Reading a minibinder's interface with erythrocyte membrane protein 1

The target is erythrocyte membrane protein 1 from Chondromyces apiculatus.

Target sequence: MTTLVGASASRPAPMPPTHPTSTATLRSCIPFLLLLSAACGNVEADAMGAGDFEPADPGAFEVGSGEDDFEPVQPGAPLAIIGGRQGGYHIWISVRCGSCGPEMVLTYGVEDLDTGEALTPQGGIQSFEVLDEVNGWRLAAGLTAFLNTTDAHAHVGHRVRLWATGFMDDGSPLEAEVEAVISGVDYVDP

The starting design is a 63-residue minibinder: MKKRKKVRYKVNLFYEDGELTKVILTLTEEYEKNGKKRKRKTIYISEKNPELFLENLPYFEFI

Folding the sequences together gives this model.
């Protein structure tokens, strides 16, 4: 069962997200919440509906870096590989979403654009997330994009693509990517 | 300050003709963020250099 090697590297361009702009149209039916508003003396959960979450950018799904918070990555910006003194290397991935549900299964990875090869395991990385609510975003911070390489320093100066995919509660696909340049390897103490 | 976390993992090994060809790591992390306890499950599937992946299992206990 070795036939799946390199499949992620075979697509020459990432597809633009197919459905994130259509997600707003799926909210046309909210009949049950109106019934509660008629009864109240009314600090209504119905009027505040979605648990007080107010999206800062309702259509957005974004990938960046950061261990504890979302750190935006501008195209071409420097990005460090994190190295462990016990061995092992990773890149921090964070994902934020404006209008997604409070939980999401995220698939993510890193591709070296100068070599055309995936840096992360080619079989994939999938994370089951309860998203934090931070400043109008739903956020998964500090995902460990483990690098399956013997020599992380060989990638310094290379362009890389950080990518993530997920799904809205209605099943609509979400995709994001950003390019960065590996600036070096930062080793951390245990 | 490095955050405390508790890490547990399960590893599945796949062989063809006596050669290791795939590793699936299922990682469960328990940690605190902003005073709240959190759990995260992550699945890694390594089909390229699976023996290298196994050599790095201790890394997942310390990051």
């Amino acid at each position: 069962m070795t036939t799946l090697v390199g499949a992620s590297a075979s697509r020459p361009a990432p597809m633009p997200p197919t459905h994130p702009t259509s997600t707003a149209t799926l909210r046309s039916c909210i009949p049950f919440l109106l019934l509660l508003s008629a009864a109240c003396g009314n600090v209504e959960a119905d009027a505040m509906g979605a648990g007080d979450f107010e999206p800062a950018d309702p259509g957005a799904f974004e990938v960046g870096s950061g261990e504890d918070d979302f750190e935006p990555v501008q195209p071409g910006a420097p990005l460090a590989i994190i190295g462990g003194r016990q061995g092992g290397y990773h890149i921090w991935i964070s994902v934020r979403c404006g209008s997604c549900g409070p939980e999401m299964v995220l698939t993510y990875g890193v591709e070296d654009l100068d070599t055309g090869e995936a840096l992360t395991p080619q079989g994939g990385i999938q994370s089951f997330e309860v998203l934090d609510e931070v400043n109008g975003w739903r956020l998964a911070a500090g995902l460990t994009a483990f690098l399956n390489t013997t020599d992380a320093h060989a990638h310094v100066g290379h362009r890389v693509r950080l990518w993530a995919t997920g799904f809205m509660d209605d099943g609509s696909p979400l995709e994001a990517e950003v390019e960065a340049v590996i600036s070096g390897v930062d080793y951390v103490d245990p | 300050m490095k955050k405390r976390k508790k890490v547990r993992y399960k590893v599945n090994l796949f062989y063809e003709d006596g050669e290791l060809t795939k590793v699936i790591l299922t990682l469960t992390e328990e940690y605190e963020k902003n005073g709240k306890k959190r759990k995260r499950k992550t699945i890694y599937i390594s089909e390229k250099n699976p023996e290298l992946f196994l050599e790095n299992l201790p890394y997942f206990e310390f990051i």

The target's site includes a strand running from G123 to E129, the acidic residues D68 and D132, and a surface around F146, H90 and the glycines G87 and G88. The binder sets its third strand and its helix against this site. Below, residues numbered above 63 are the target's, and the rest are the binder's unless stated otherwise.

All structures and binding outcomes here are computer predictions, not measurements. Each candidate is made from, and compared with, the current lead, which at first is the starting design.

1. Is predicted binding worse or better with F53M and Y59K? Worse. Both mutations remove aromatic rings from the helix. M53 no longer rests on F146. K59 still reaches G87, G88 and F146, but lacks tyrosine's hydrogen bonds to H90 and the I82 backbone. The binder also shifts, breaking I45's backbone pairing with G123 and G124. Flexible chains probably fill this surface less well than rings.

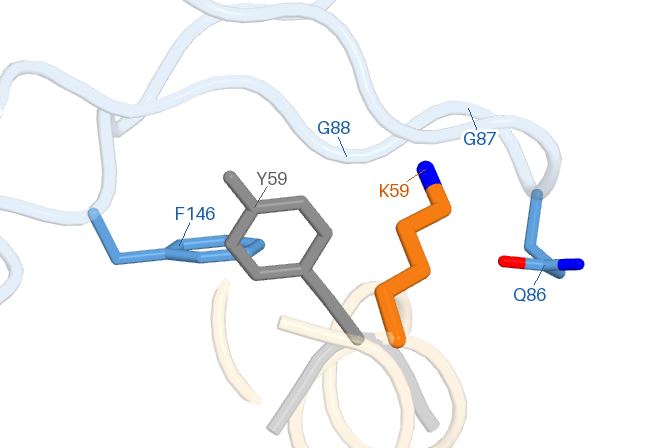
Y59K near target G87, G88 and F146, with the old side chain gray, the new one orange and target residues blue. Throughout, dashed lines are the polar contacts of just the one model drawn; a bond that most other predictions lack is treated as absent in the text.

2. Is the candidate with N12F and S46A predicted to bind better than the current lead, worse, or the same? Better. Position 12, on the first strand, has no lasting target contact either way. A46, on the third, gives up serine's hydrogen bond to N148. As the binder resettles, T42 meets S127 and F53 meets N148, while Y59 leaves G84. These contacts do not clearly explain the gain. Both mutations carry forward.

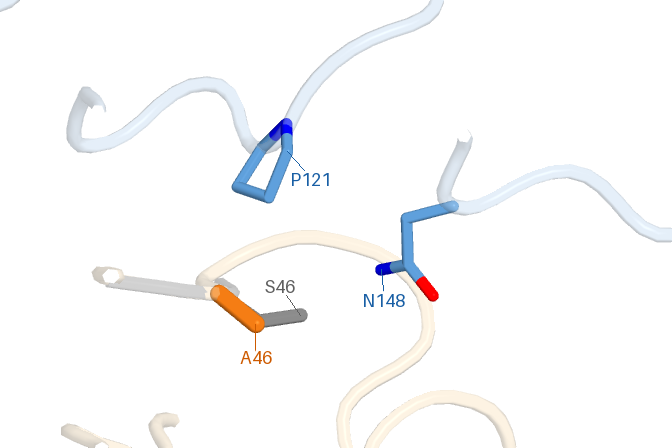
S46A beside target P121 and N148.

3. Would K33R with F60Y be preferred over the current lead? Yes, it is predicted to bind better. On the second strand, R33 keeps lysine's salt bridge to D132 and hydrogen bond to the D68 backbone, and its broader tip also presses against D132. In the helix, Y60 lies on F146 as phenylalanine did. With a shift, L27 replaces F53 on F146, and Y44 gains a hydrogen bond to the T144 side chain. Either mutation may be responsible, and both join the lead.

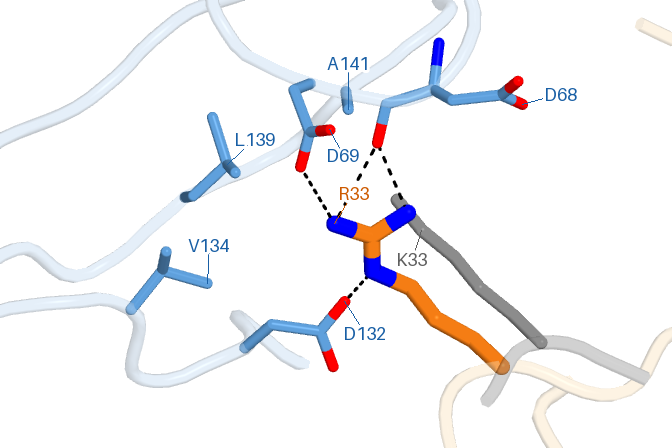
K33R near target D68 and D132.

4. Do L52E and Y60M make modelled binding worse or better? Much worse. Helix position 52 only grazes the loop around T149, before and after. M60 still touches F146, but without a ring. The L27–F146, T42–S127 and Y44–T144 side-chain contacts vanish, though such losses recur with unrelated mutations. Losing the ring or adding a charge could be the cost.

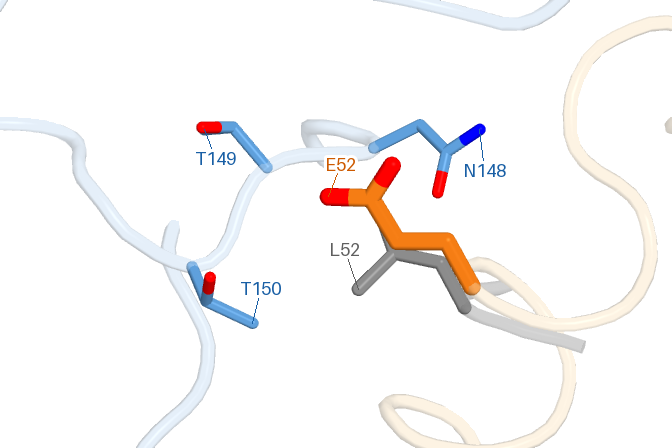
L52E beside target N148, T149 and T150.

5. With M1K and I63R, is expected binding better, worse or the same? Worse. At one end of the chain, K1 gains a salt bridge to D68. At the other, I63 had nestled against H90, W92 and F146, whereas R63 finds no stable contact. The new charge pair apparently cannot make up for lost nonpolar packing.

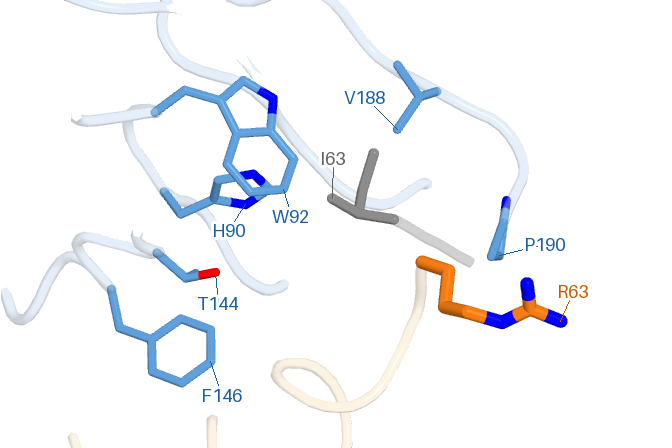
I63R near target H90, W92 and F146.

6. Would a candidate with M1Y and R40Q be favored? No, the current lead is predicted to bind far better. Y1 adds a backbone hydrogen bond to E67. On the third strand, R40 had formed a salt bridge with E129, lain against L143 and hydrogen-bonded to the A141 and G142 backbone. Shorter, neutral Q40 bonds to S127 and E129 instead, suggesting that arginine's reach and charge matter.

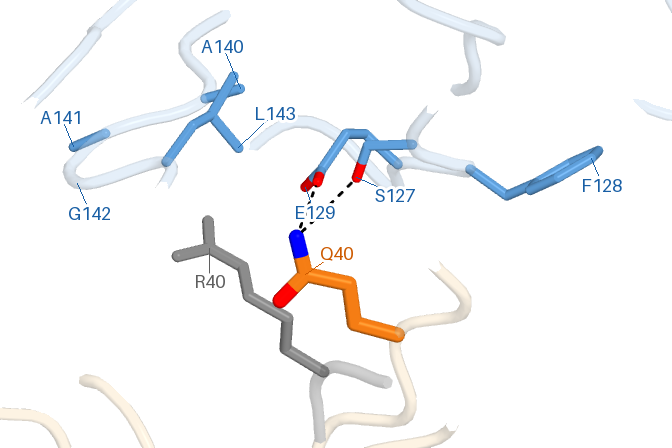
R40Q near target S127, E129, A141, G142 and L143.

7. Is predicted binding worse or better with I45H and K48H? Much worse. H45 loses isoleucine's backbone pairing with G123 and G124. In the following loop, H48 loses lysine's contact with Q122 and its backbone bond to N148. Together they seem to unfasten this end of the strand.

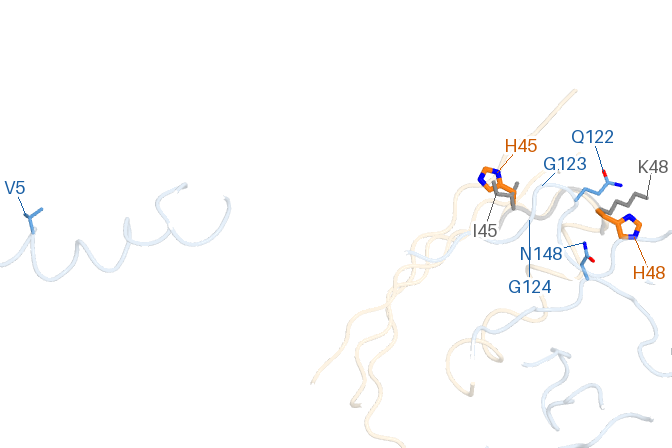
I45H and K48H near target Q122, G123, G124 and N148.

8. Is the candidate with R33L and I45L modelled as a better, worse or equal binder? A far worse one. L45 preserves the pairing with G123 and G124 here. L33 touches D68 but can supply neither arginine's hydrogen bond there nor its salt bridge to D132. A nonpolar side chain probably suits this acidic patch poorly, though L45 may share the cost.

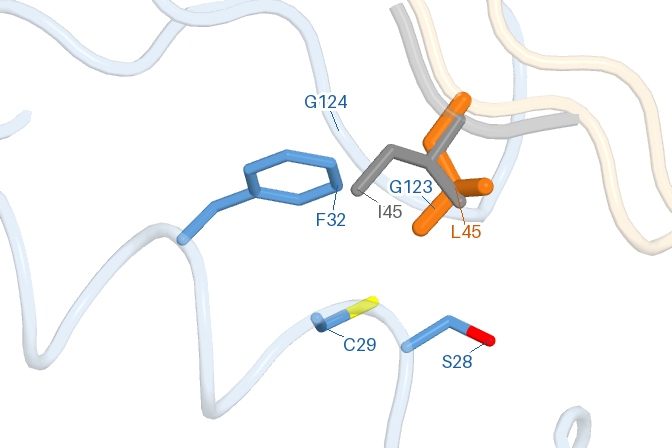
I45L near target G123 and G124.

9. Would I45D with N49H be preferred? No, the current lead is expected to bind far better. The candidate has no reliable placement, so its contacts cannot be read. Loop residue N49 had only skimmed the target, while I45 paired with it. Aspartate is charged and a poor strand former, making it the likelier cause.

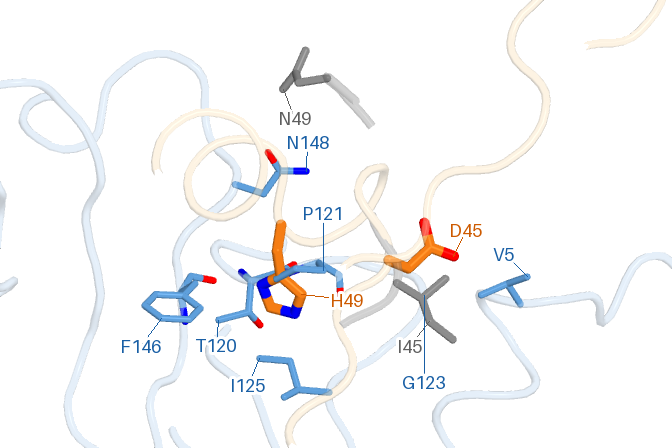
I45D and N49H overlaid on the lead's pose, near target G123, I125 and N148.

10. Does computed binding get worse or better with I45L and L52N? Worse. N52 settles against T150, but this time L45 loses the pairing with G123 and G124. K48 trades Q122 for a salt bridge to E117. Since leucine held the pairing in candidate 8, it may simply secure the strand less reliably than beta-branched isoleucine.

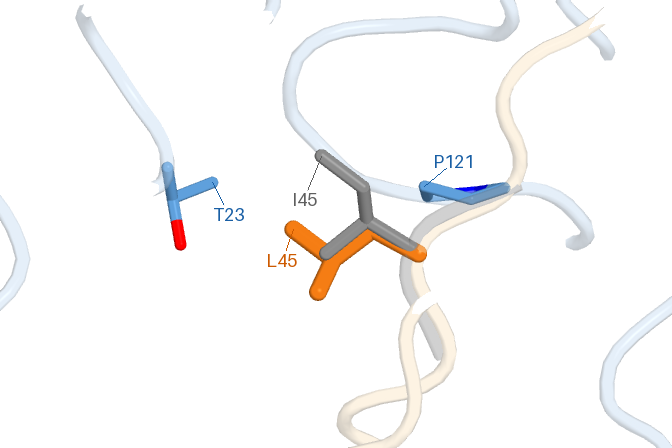
I45L near target P121 and T23.

11. With I43Y and Y60V, is predicted binding better, worse or the same? Much worse. On the third strand, Y43 keeps the backbone bond to Q126 and the contact with F128, and adds one with the target's L36, although K41 leaves F128. V60 scarcely reaches F146. The smaller side chain at 60 is a plausible cause, but the bulkier one at 43 could contribute.

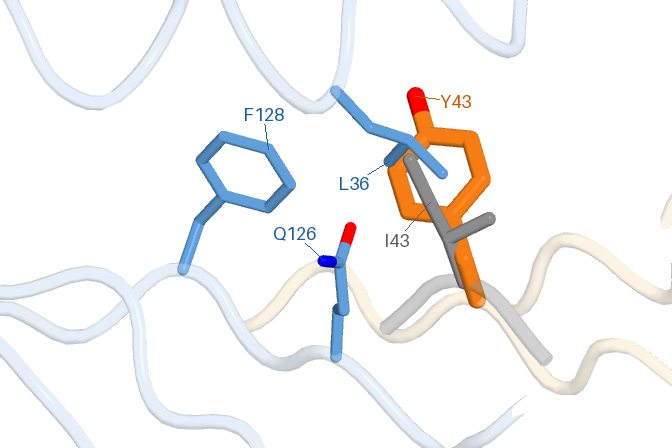
I43Y beside target L36, Q126 and F128.

12. Would M1W with K48L be favored? No, the current lead is predicted to bind better. W1, like methionine, only brushes the target. L48 loses the Q122 contact and the backbone bond to N148, and nearby I45 lets go of G123. As in candidate 7, replacing K48 accompanies a looser strand end.

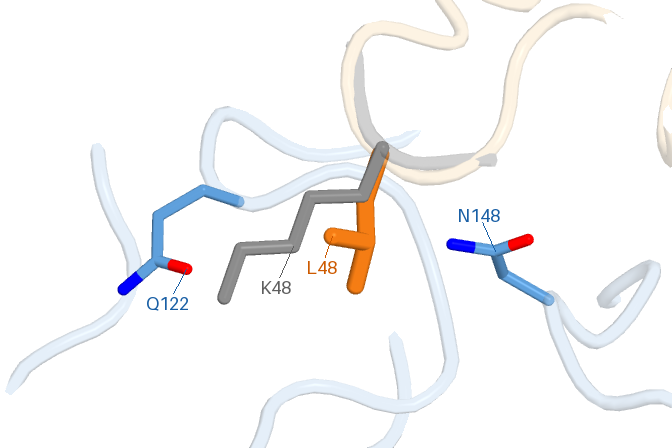
K48L near target Q122 and N148.

13. Is modelled binding worse or better with N49G and Y60A? Much worse. Position 49 remains marginal to the interface. A60 still touches F146, and F53 returns to it as L27 leaves. Alanine offers far less surface than tyrosine and glycine may loosen the loop, but the contacts alone do not explain so large a drop.

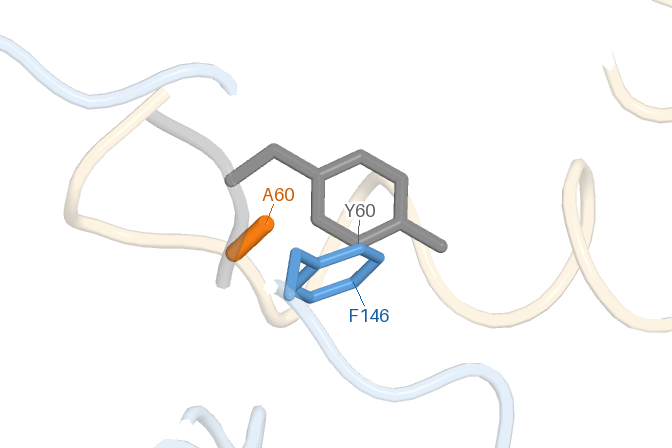
Y60A beside target F146.

14. Is the candidate with E47K and N56R expected to bind better, worse or the same? Far worse. Loop position 47 hardly meets the target with either charge. In the helix, N56 had fitted against G88 and hydrogen-bonded to its backbone. R56 instead reaches the G87 backbone and T150. Arginine may be too long for this close approach, though the charge reversal at 47 could also matter.

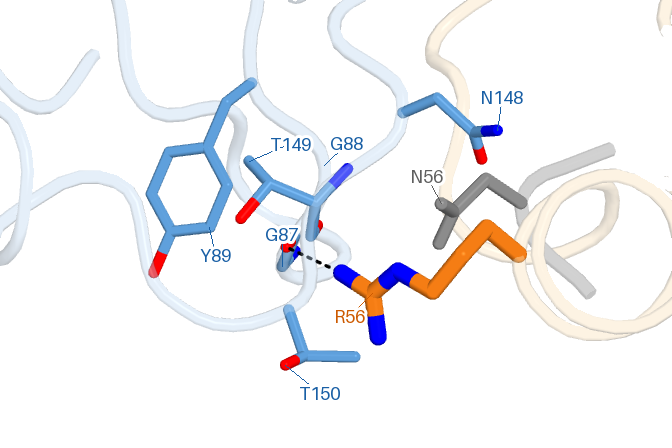
N56R near target G87, G88 and T150.

15. Would T42N with Y59D be preferred? No, the current lead is far ahead in predicted binding, and the candidate finds no dependable position on the target. T42 had rested on S127, while Y59 spread across G83, G84, G87, G88, Y89, H90 and F146. A short, charged aspartate is unlikely to cover that surface, and asparagine may also weaken the strand.

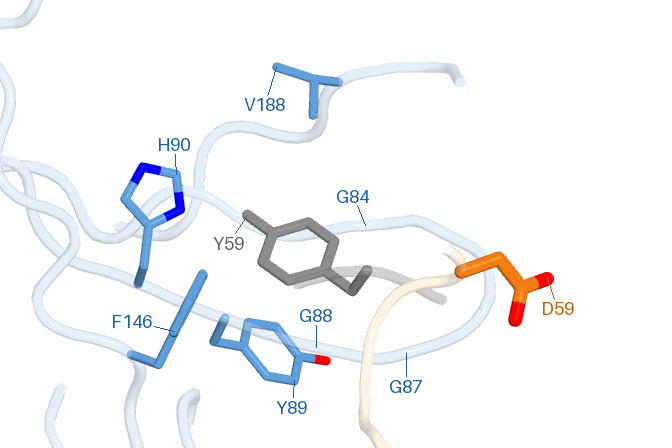
Y59D overlaid on the lead's pose, near target G87, G88, H90 and F146.

16. Do Y59S and Y60F make predicted binding worse or better? Much worse. F60 keeps a ring on F146 but drops the hydroxyl. S59 makes a hydrogen bond to the G88 backbone, yet loses tyrosine's broad packing and its bonds to I82 and H90. As with lysine and aspartate at 59, the missing ring is the likely problem.

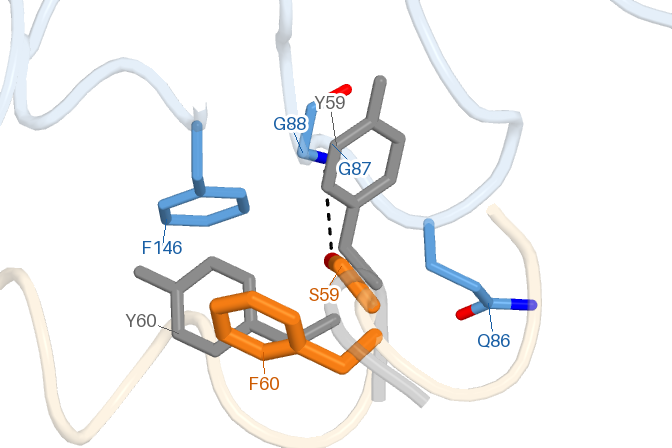
Y59S and Y60F near target G87, G88 and F146.

17. With R40Y and E47N, is computed binding better, worse or the same? Much worse. No convincing bound arrangement emerges. E47 had little contact to lose, whereas tyrosine at 40 cannot reproduce arginine's salt bridge with E129. Together with candidate 6, this points to a need for arginine there.

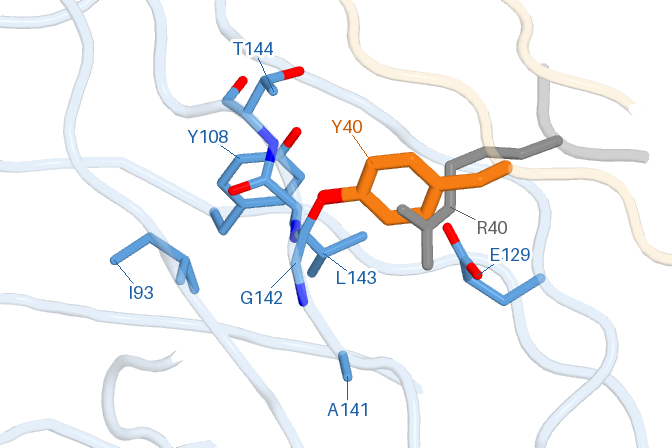
R40Y overlaid on the lead's pose, near target E129, A141, G142 and L143.

18. Would I43E with I63V be favored? No, the current lead is predicted to bind better. E43 keeps the backbone bond to Q126 but no longer lies against F128. V63, only one carbon smaller than isoleucine, loses its hold on H90, W92 and F146. Both mutations give up nonpolar packing, which probably explains the decline.

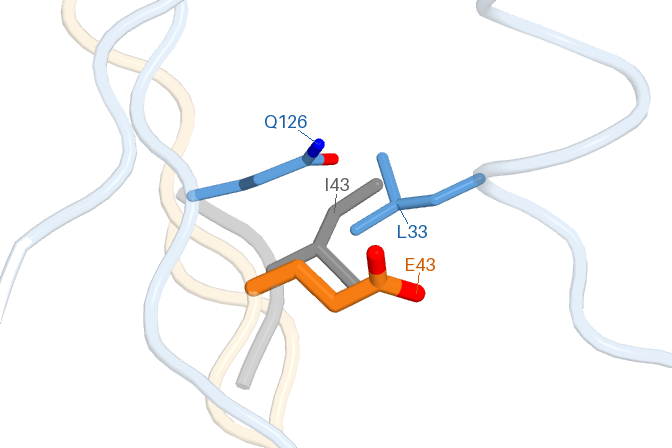
I43E near target Q126 and L33.

The best design is candidate 3, which carries N12F, K33R, S46A and F60Y and is predicted to bind far better than the starting design.

Its sequence: MKKRKKVRYKVFLFYEDGELTKVILTLTEEYERNGKKRKRKTIYIAEKNPELFLENLPYYEFI

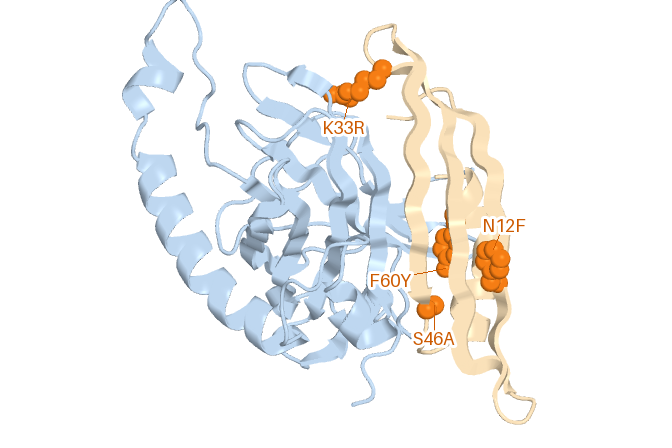
The final complex, with the target pale blue, the binder pale orange and the side chains changed from the start as orange spheres.

Mutations came in pairs, so preferences at single positions remain inferences. The predictions favor a binder whose strand pairs with the target's through K41, I43 and I45, with isoleucine covering F128 from 43 and G123 from 45, and K48 securing the loop beyond. They favor positive side chains facing the acidic residues: R33 and R38 at D132, and R40 at E129.

Around F146, they favor nonpolar and aromatic packing from L27, Y44, Y59, Y60 and I63. Y59 covers the glycine-rich surface and bonds to H90 and I82, compact N56 fits against G88, and I63 reaches W92. They disfavor removing the rings at 59 or 60, neutralizing 33 or 40, replacing I45, and putting charges at 43 or 63. Extra contacts from position 1 do not appear to repay losses at these sites.